# Editing a minibinder against a mycobacterial-order dehydratase

The target is 3-hydroxyacyl-[acyl-carrier-protein] dehydratase from Mycobacteriales.

Target sequence: MSTDRGTNHQGMTASVTVGVDDPVCAGHFPGAPVVPGVFMLGLCSRAGNAGPDARLGALRAIHRMRFTQPAVPPCEIATTATDIIEVPAGARIKFSITVDGQRAGTVDAEWEVGSV

Starting binder sequence: MKEIPAYAEFTVNDKEYRLEYDPETRGLAIYRITPDGLDLAIFYDFNNPKPILAKKHDTSEEDLRKIMKEFGLKPL

In silico complex, binder last:
């Protein structure tokens, strides 16, 4: 376990409970409802704006976005920033996504950041 | 208006891909399907028509061009 020296995931987290009838899954896969990955990306933006320097603007770039487990309702989806890197146009943030506490994906992307 | 499916899986040059489109967020993602899961190739935000090619993607430019043509998506 790494030492806890005021790491970047303090407050940069978001979670949501998705029920069996949640419209987020409407049309996302007949007979096998799954929360789409584009929803996960939006949850990451919400998580980044929940942090102490909440100034995320437009998504600028995606380095990698990967999903290893489906999010099948009912489920709890959580995302937490695990690394933040300052870049010339904003911030590069890596998120770890879990579904019911199990690792389900990662998002490594850049957002514009407003001045504090 | 053009009809983009909420979901499609398809093959280009023996590689499998998935399209996701969410009309509520107006986001569209194209993934490479691998044994380990889905790996994003390109993302479209139709509220802001600037596509984002993933910097680390395991997808050829040829495959992407064919996919963009098939679904009527704007090239980069």
């Amino acid at each position: 376990m790494s030492t806890d020296r005021g790491t970047n995931h303090q407050g940069m987290t978001a979670s949501v409970t998705v029920g069996v009838d949640d419209p987020v899954c409407a049309g996302h896969f007949p007979g096998a409802p799954v929360v789409p990955g584009v929803f996960m990306l939006g949850l990451c933006s919400r998580a980044g704006n929940a942090g102490p320097d909440a100034r995320l603007g437009a998504l600028r770039a995606i380095h990698r976005m990967r999903f290893t487990q489906p999010a099948v309702p009912p489920c709890e989806i959580a995302t937490t920033a695990t690394d933040i890197i300052e870049v010339p146009a904003g911030a590069r943030i890596k998120f770890s996504i879990t579904v019911d506490g199990q690792r389900a994906g990662t998002v490594d992307a850049e957002w514009e950041v407003g001045s504090v | 208006m053009k009809e983009i499916p909420a979901y499609a899986e398809f093959t280009v040059n023996d590689k499998e891909y998935r399209l996701e489109y969410d009309p509520e967020t107006r986001g569209l993602a194209i993934y490479r399907i691998t044994p380990d899961g889905l790996d994003l190739a390109i993302f479209y935000d139709f509220n802001n028509p600037k596509p984002i090619l993933a910097k680390k993607h395991d997808t050829s430019e040829e495959d992407l061009r064919k996919i963009m043509k098939e679904f009527g998506l704007k090239p980069l």

Every structure and every effect on binding described here comes from computation, not from measurement.

## Around the target's Gly27, His28 and Phe67

What happens when the binder takes three loop edits together: alanine 6 to leucine, leucine 53 to glutamate and alanine 54 to lysine? Ala6 rests on the target's Gly27, while Leu53 and Ala54 graze the target's Ile62, and Ala54 also its His63. The design ranks far worse than the start. The binder sits in a different pose, with Leu6 against the target's Phe67 and neither new charged residue in steady contact. No single edit can be blamed.

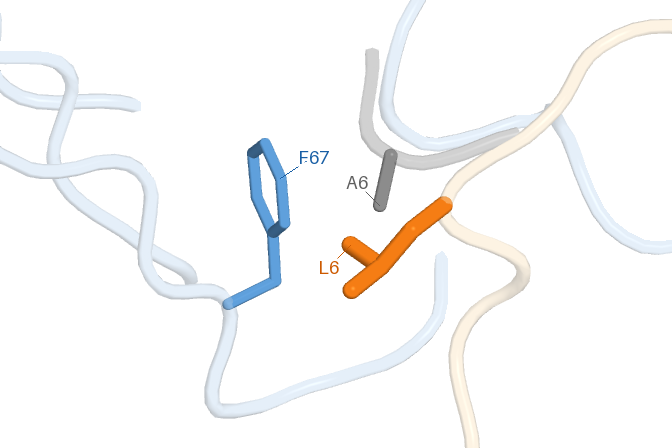
Alanine 6 to leucine beside the target's Phe67, with the old binder laid onto the new pose, the old side chain gray, the new one orange and the target blue. Dashes in these pictures mark polar contacts in a single prediction; only those that persist from model to model count as bonds in the text.

What about aspartate 22 to glutamate? The binder's Asp22 only brushes the target's Val38. The prediction is essentially unchanged, so the edit is not kept. The longer Glu22 hydrogen-bonds to the target's His28, and the binder's Asp39 settles against the target's Arg66, but these new contacts bring no clear gain.

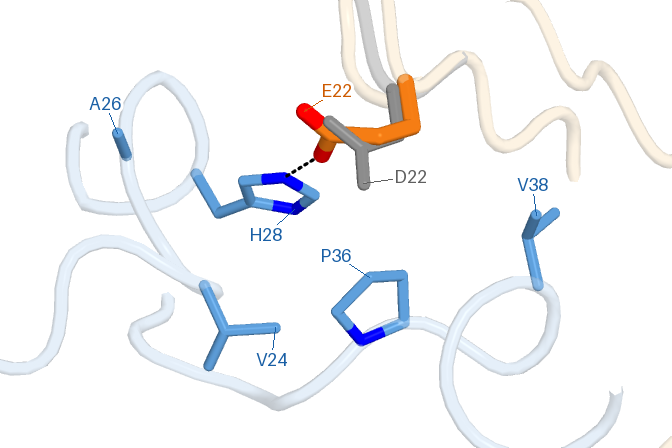
Aspartate 22 to glutamate, with the target's His28, Pro36 and Val38.

How does tyrosine 31 to histidine fare? The binder's Tyr31 lies against the target's Met65 and Phe67. This design ranks about level with the start, which stays in place. His31 keeps Phe67 but loses Met65. Elsewhere, the binder's Leu38 and Asp39 gain packing on the target's Phe67 and Arg66, while its Phe43 loses the target's Val38. A smaller ring seems to be enough here.

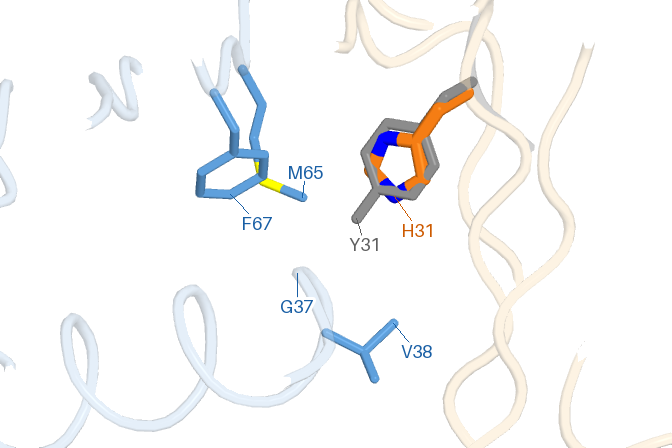
Tyrosine 31 to histidine, with the target's Met65 and Phe67.

And tyrosine 31 to arginine, replacing the same ring beside the target's Met65 and Phe67? The edit is predicted to destabilize the complex severely, and no reliable pose emerges. Since histidine is tolerated, this nonpolar patch probably accepts a compact ring more readily than a long, charged chain.

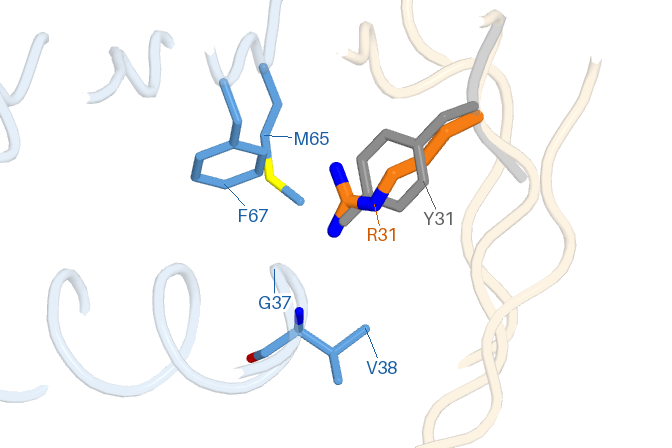
Tyrosine 31 to arginine, laid onto the earlier pose beside the target's Met65 and Phe67.

## Along the target's strand from Arg60 to Phe67

What follows from alanine 6 to serine, isoleucine 52 to tryptophan and lysine 56 to tyrosine? Ala6 touches the target's Gly27, and Ile52 nestles against its Leu59, Ala61 and Ile62. Lys56 makes a backbone hydrogen bond with the target's His63 and lies against its Arg64, which is also positive. The design comes out behind in the prediction. Ser6 barely reaches Gly27, Trp52 keeps only Leu59, and Tyr56 has no steady contact. The bulky rings may fit this edge poorly, though the edits cannot be separated.

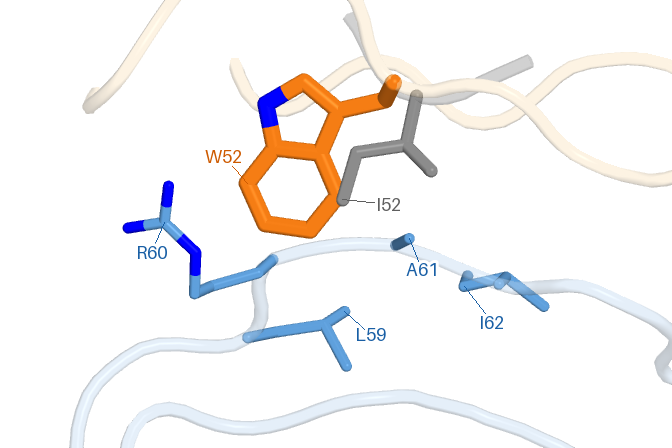
Isoleucine 52 to tryptophan, with the target's Leu59, Ala61 and Ile62.

Does aspartate 36 to glutamate make a difference? The binder's Asp36 skims the target's Arg66, Phe67 and Thr68. The ranking hardly moves, and the edit is dropped. Glu36 skims the same residues, while the binder's Arg18 loses its contact with the target's Phe29. Either acid appears to suit this peripheral loop.

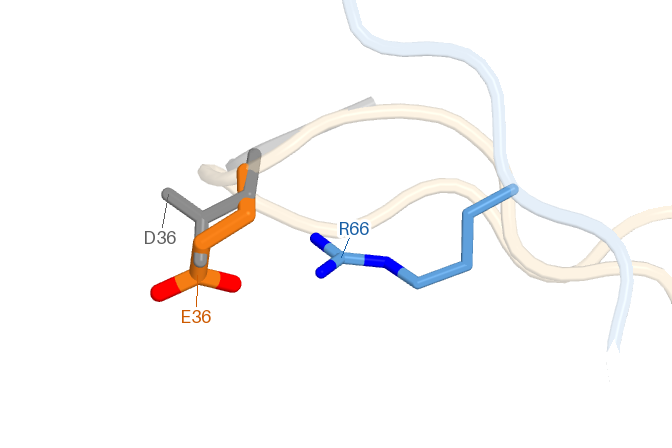
Aspartate 36 to glutamate, with the target's Arg66.

What does leucine 40 to arginine do? The binder's Leu40 presses on the target's Ile62 and Met65, and its backbone hydrogen-bonds to that of Met65, pairing the strands. The design ranks far worse, and the binder cannot be placed with confidence. Arginine probably brings too much length and charge to a snug, nonpolar site.

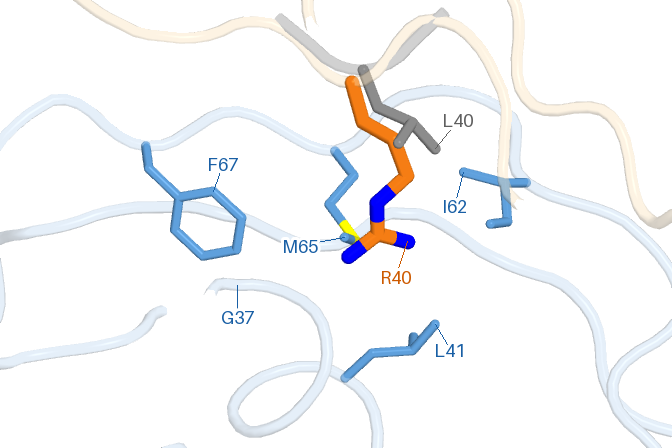
Leucine 40 to arginine, laid onto the earlier pose near the target's Leu41, Ile62 and Met65.

How do leucine 28 to glutamate, isoleucine 52 to glutamate and lysine 56 to arginine work together? Leu28 just reaches the target's Val38, Ile52 covers its Leu59, Ala61 and Ile62, and Lys56 meets its His63 and Arg64. The design falls far behind in the prediction, with no dependable pose. Two hydrophobic side chains become acids, which could hurt the interface or the binder's own fold, but their separate effects are unknown.

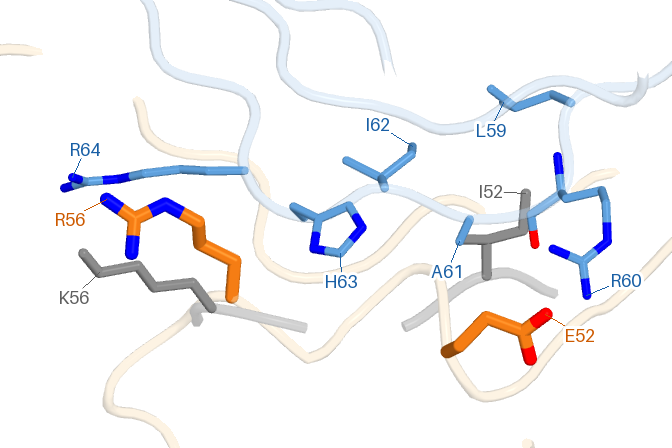
Isoleucine 52 to glutamate and lysine 56 to arginine, laid onto the earlier pose along the target's Leu59 to Arg64.

What of leucine 40 to tyrosine, isoleucine 52 to lysine and leucine 53 to phenylalanine? All three original residues meet the target's Ile62, Leu53 only faintly. Leu40 also contacts its Met65, and Ile52 its Leu59 and Ala61. The combination is predicted to destabilize the complex greatly, and its pose is uncertain. Added bulk and charge around one hydrophobic patch are plausible causes.

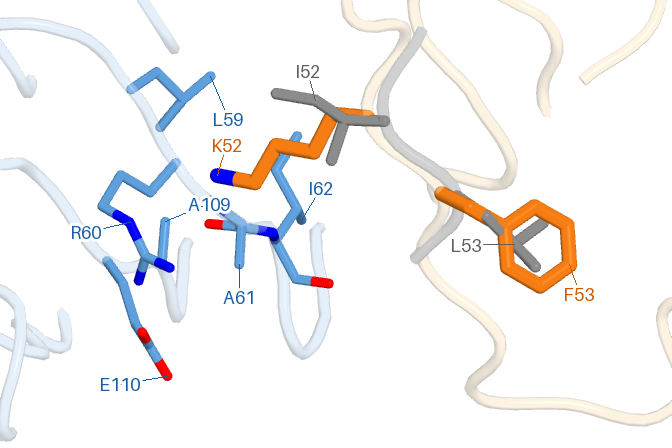
Isoleucine 52 to lysine and leucine 53 to phenylalanine, laid onto the earlier pose near the target's Leu59, Ala61 and Ile62.

What does leucine 40 to tyrosine do alone, at its site on the target's Ile62 and Met65? This design also ranks far worse and has no trustworthy pose, so this edit by itself is enough for a loss of that size. Tyrosine and arginine are both larger than leucine and both have polar tips, suggesting that the site needs a modest, nonpolar side chain.

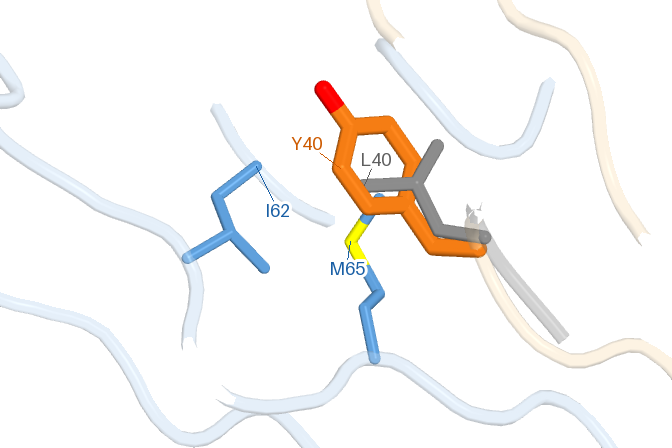
Leucine 40 to tyrosine, with the target's Ile62 and Met65.

## The binder's fourth strand and the loop after it

What is the effect of aspartate 39 to glutamine, phenylalanine 43 to arginine and alanine 54 to glycine? Asp39 forms a salt bridge with the target's Arg64, Phe43 lies against its Val38, Leu41, Leu59 and Ile62, and Ala54 grazes its Ile62 and His63. The design comes out far behind in the prediction, without a convincing pose. The edits remove a charge pair, put a charge into a hydrophobic cluster and may loosen a loop. Any of these could contribute.

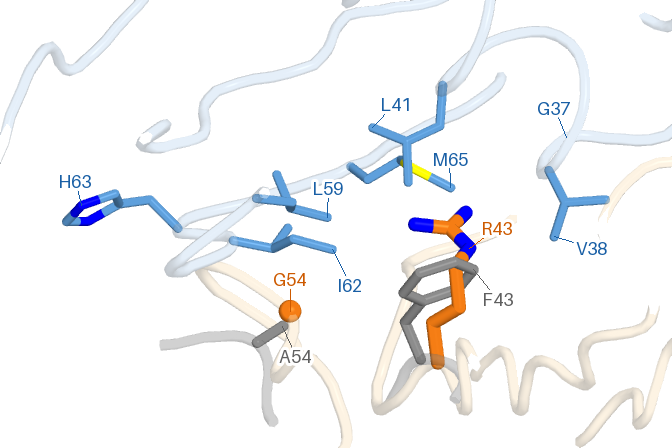
Phenylalanine 43 to arginine and alanine 54 to glycine, laid onto the earlier pose near the target's Val38, Leu41, Leu59 and Ile62.

How about alanine 41 to leucine? The binder's Ala41 has no steady contact with the target. The design ranks about the same, and the start remains the best design so far. Leu41 makes no steady contact either. Neighboring side chains on a strand point in opposite directions, so this one probably faces away from the surface that the binder's Leu40 touches.

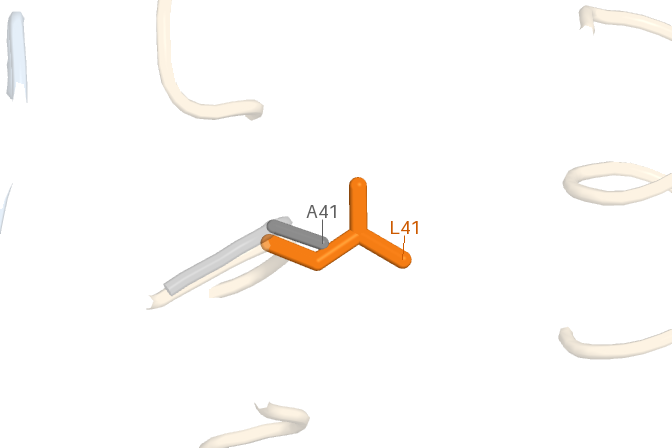
Alanine 41 to leucine, with no target residue close enough to draw.

What comes of tyrosine 7 to leucine, proline 23 to lysine and lysine 56 to glutamate? Tyr7 leans on the target's Phe29, Pro23 has no steady contact, and Lys56 bonds to the backbone of the target's His63 while lying beside its positive Arg64. Together the edits are predicted to stabilize the complex, and all three are carried forward in the new best design so far.

Leu7 still meets Phe29, and Lys23 stays clear of the target. Glu56 keeps the backbone bond and packs against both His63 and Arg64, although it lies near the target's negative Asp108. Relief of the repulsion with Arg64 is a reasonable explanation, but none of the edits is tested alone.

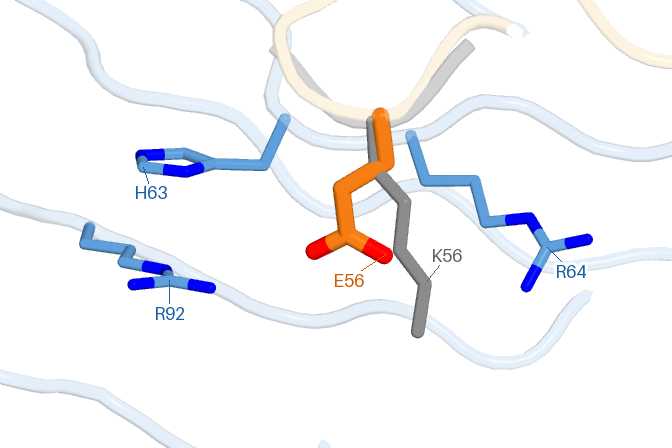
Lysine 56 to glutamate, with the target's His63, Arg64 and Arg92.

What happens with isoleucine 52 to valine? The binder's Ile52 spans the target's Leu59, Ala61 and Ile62. The design ranks worse than the best design so far, so isoleucine stays. Val52 no longer reaches Leu59, and the binder's Lys55 loses a backbone hydrogen bond to the target's His63. Isoleucine's extra carbon seems to help seat the loop.

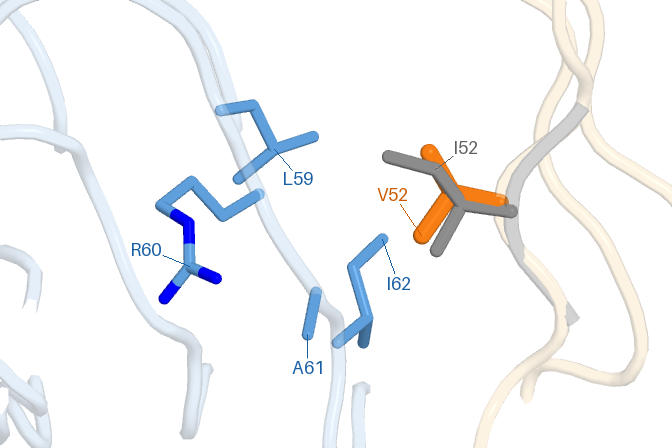
Isoleucine 52 to valine, with the target's Leu59, Ala61 and Ile62.

And next door, leucine 53 to isoleucine? The binder's Leu53 makes only glancing contact with the target's Ile62. The design comes out behind in the prediction and is set aside. Ile53 touches Ile62 just as lightly, so the contacts do not explain the loss.

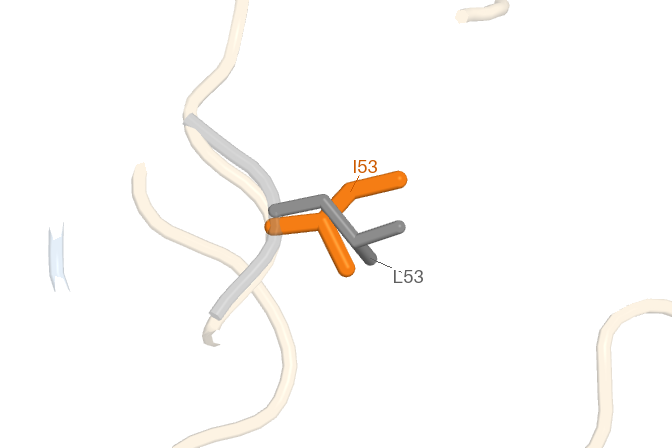
Leucine 53 to isoleucine, with no target residue near enough to be shown.

## Beside the target's Gly37 and Val38

What does glutamate 20 to aspartate change? The binder's Glu20 rests on the target's Pro36 and hydrogen-bonds to the backbone of its Gly37. The design draws level with the best design so far and is not adopted. Asp20 preserves both interactions, so either length of acid appears able to reach.

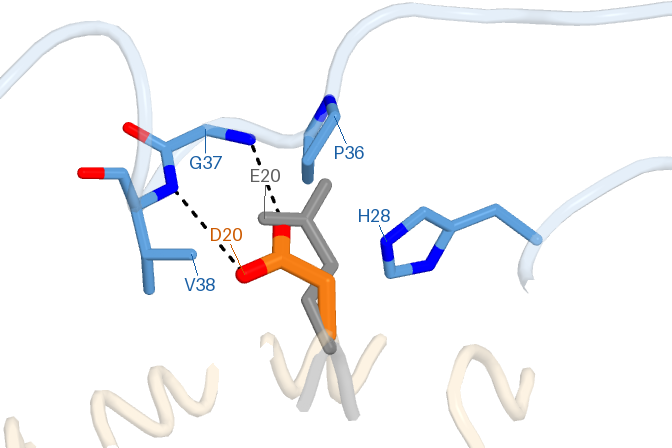
Glutamate 20 to aspartate, with the target's Pro36 and Gly37.

What if glutamate 20 to aspartate comes with arginine 18 to glutamate and isoleucine 52 to alanine? Glu20 meets the target's Pro36 and Gly37, Arg18 has no steady contact at this stage, and Ile52 sits on the target's Leu59, Ala61 and Ile62. The design ranks worse. Asp20 keeps its contacts, Glu18 gains none, and Ala52 loses steady contact altogether. Because Asp20 alone is neutral and even valine at 52 is a loss, Ala52 is the likeliest cause, though Glu18 may contribute.

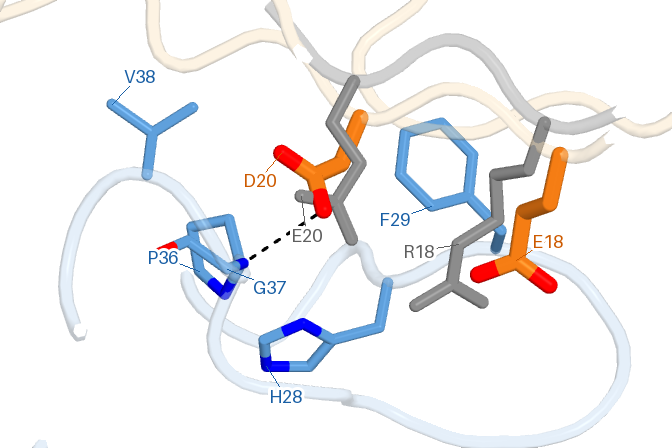
Glutamate 20 to aspartate and arginine 18 to glutamate, with the target's Phe29, Pro36 and Gly37.

How does alanine 29 to methionine turn out? The binder's Ala29 scarcely reaches the target's Val38. The design comes out ahead in the prediction and becomes the best design so far. Met29 packs against the target's Gly37, Val38, Leu41 and Met65, while the binder's Tyr31 gives up its contact with Met65. The flexible, nonpolar chain probably fills a hollow that alanine leaves empty.

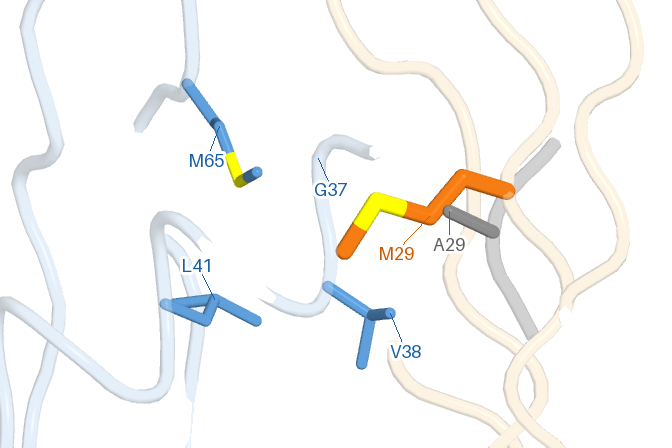
Alanine 29 to methionine, with the target's Gly37, Val38, Leu41 and Met65.

What about glycine 27 to glutamate? The binder's Gly27 makes no steady contact with the target. The edit is predicted to destabilize the complex and is not kept. Glu27 lies against the target's Val38, but the binder's Asp22 loses Val38, and its Phe43 loses both Val38 and the target's Leu41. The new side chain seems to displace better packing.

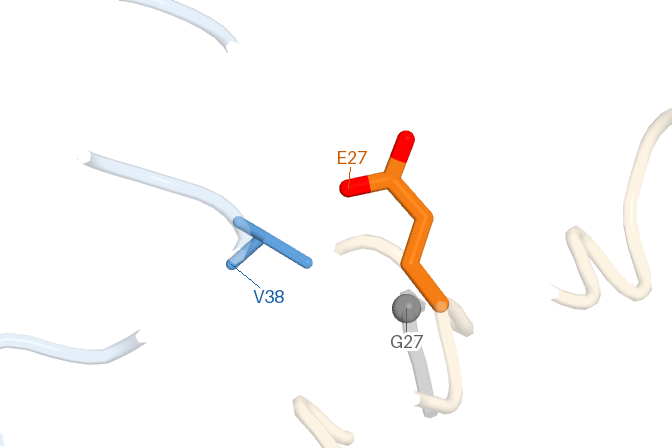
Glycine 27 to glutamate, with the target's Val38.

## The whole interface

The best design overall carries tyrosine 7 to leucine, proline 23 to lysine, alanine 29 to methionine and lysine 56 to glutamate. It ranks far better than the start, and its interface is predicted with confidence.

Final binder sequence: MKEIPALAEFTVNDKEYRLEYDKETRGLMIYRITPDGLDLAIFYDFNNPKPILAKEHDTSEEDLRKIMKEFGLKPL

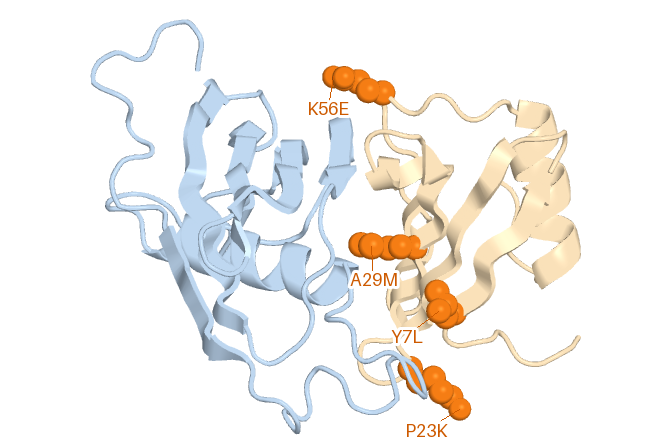
The final complex, with the target pale blue, the binder pale orange and the side chains that differ from the start as orange spheres.

The predictions favor a binder that pairs its backbone with the target's strand and covers the nonpolar surface beside it. The binder's Leu38 and Leu40 hydrogen-bond to the backbone of the target's Phe67 and Met65, while Lys55 and Glu56 continue the pairing at the target's Ile62 and His63. The target's patch of Val38, Leu41, Leu59, Ile62 and Met65 is best served by well-fitted hydrophobic side chains: methionine at binder position 29, leucine at 40 and isoleucine at 52, alongside Phe43, which is never edited alone. Position 31 favors a ring, tyrosine or histidine, against the target's Phe67.

Around that core, the favored design sets acids at binder positions 36, 39 and 56 near the target's Arg64 and Arg66. Either acid serves at binder position 20, by the target's Gly37, and at 22, by its His28. The binder's Ala6 and Leu7 rest on the target's Phe29.

The predictions argue against arginine at binder position 31, large polar-tipped residues at 40, shortening Ile52, isoleucine at 53 and glutamate at 27. They favor a new contact when it fills nonpolar space and leaves the surrounding packing largely intact.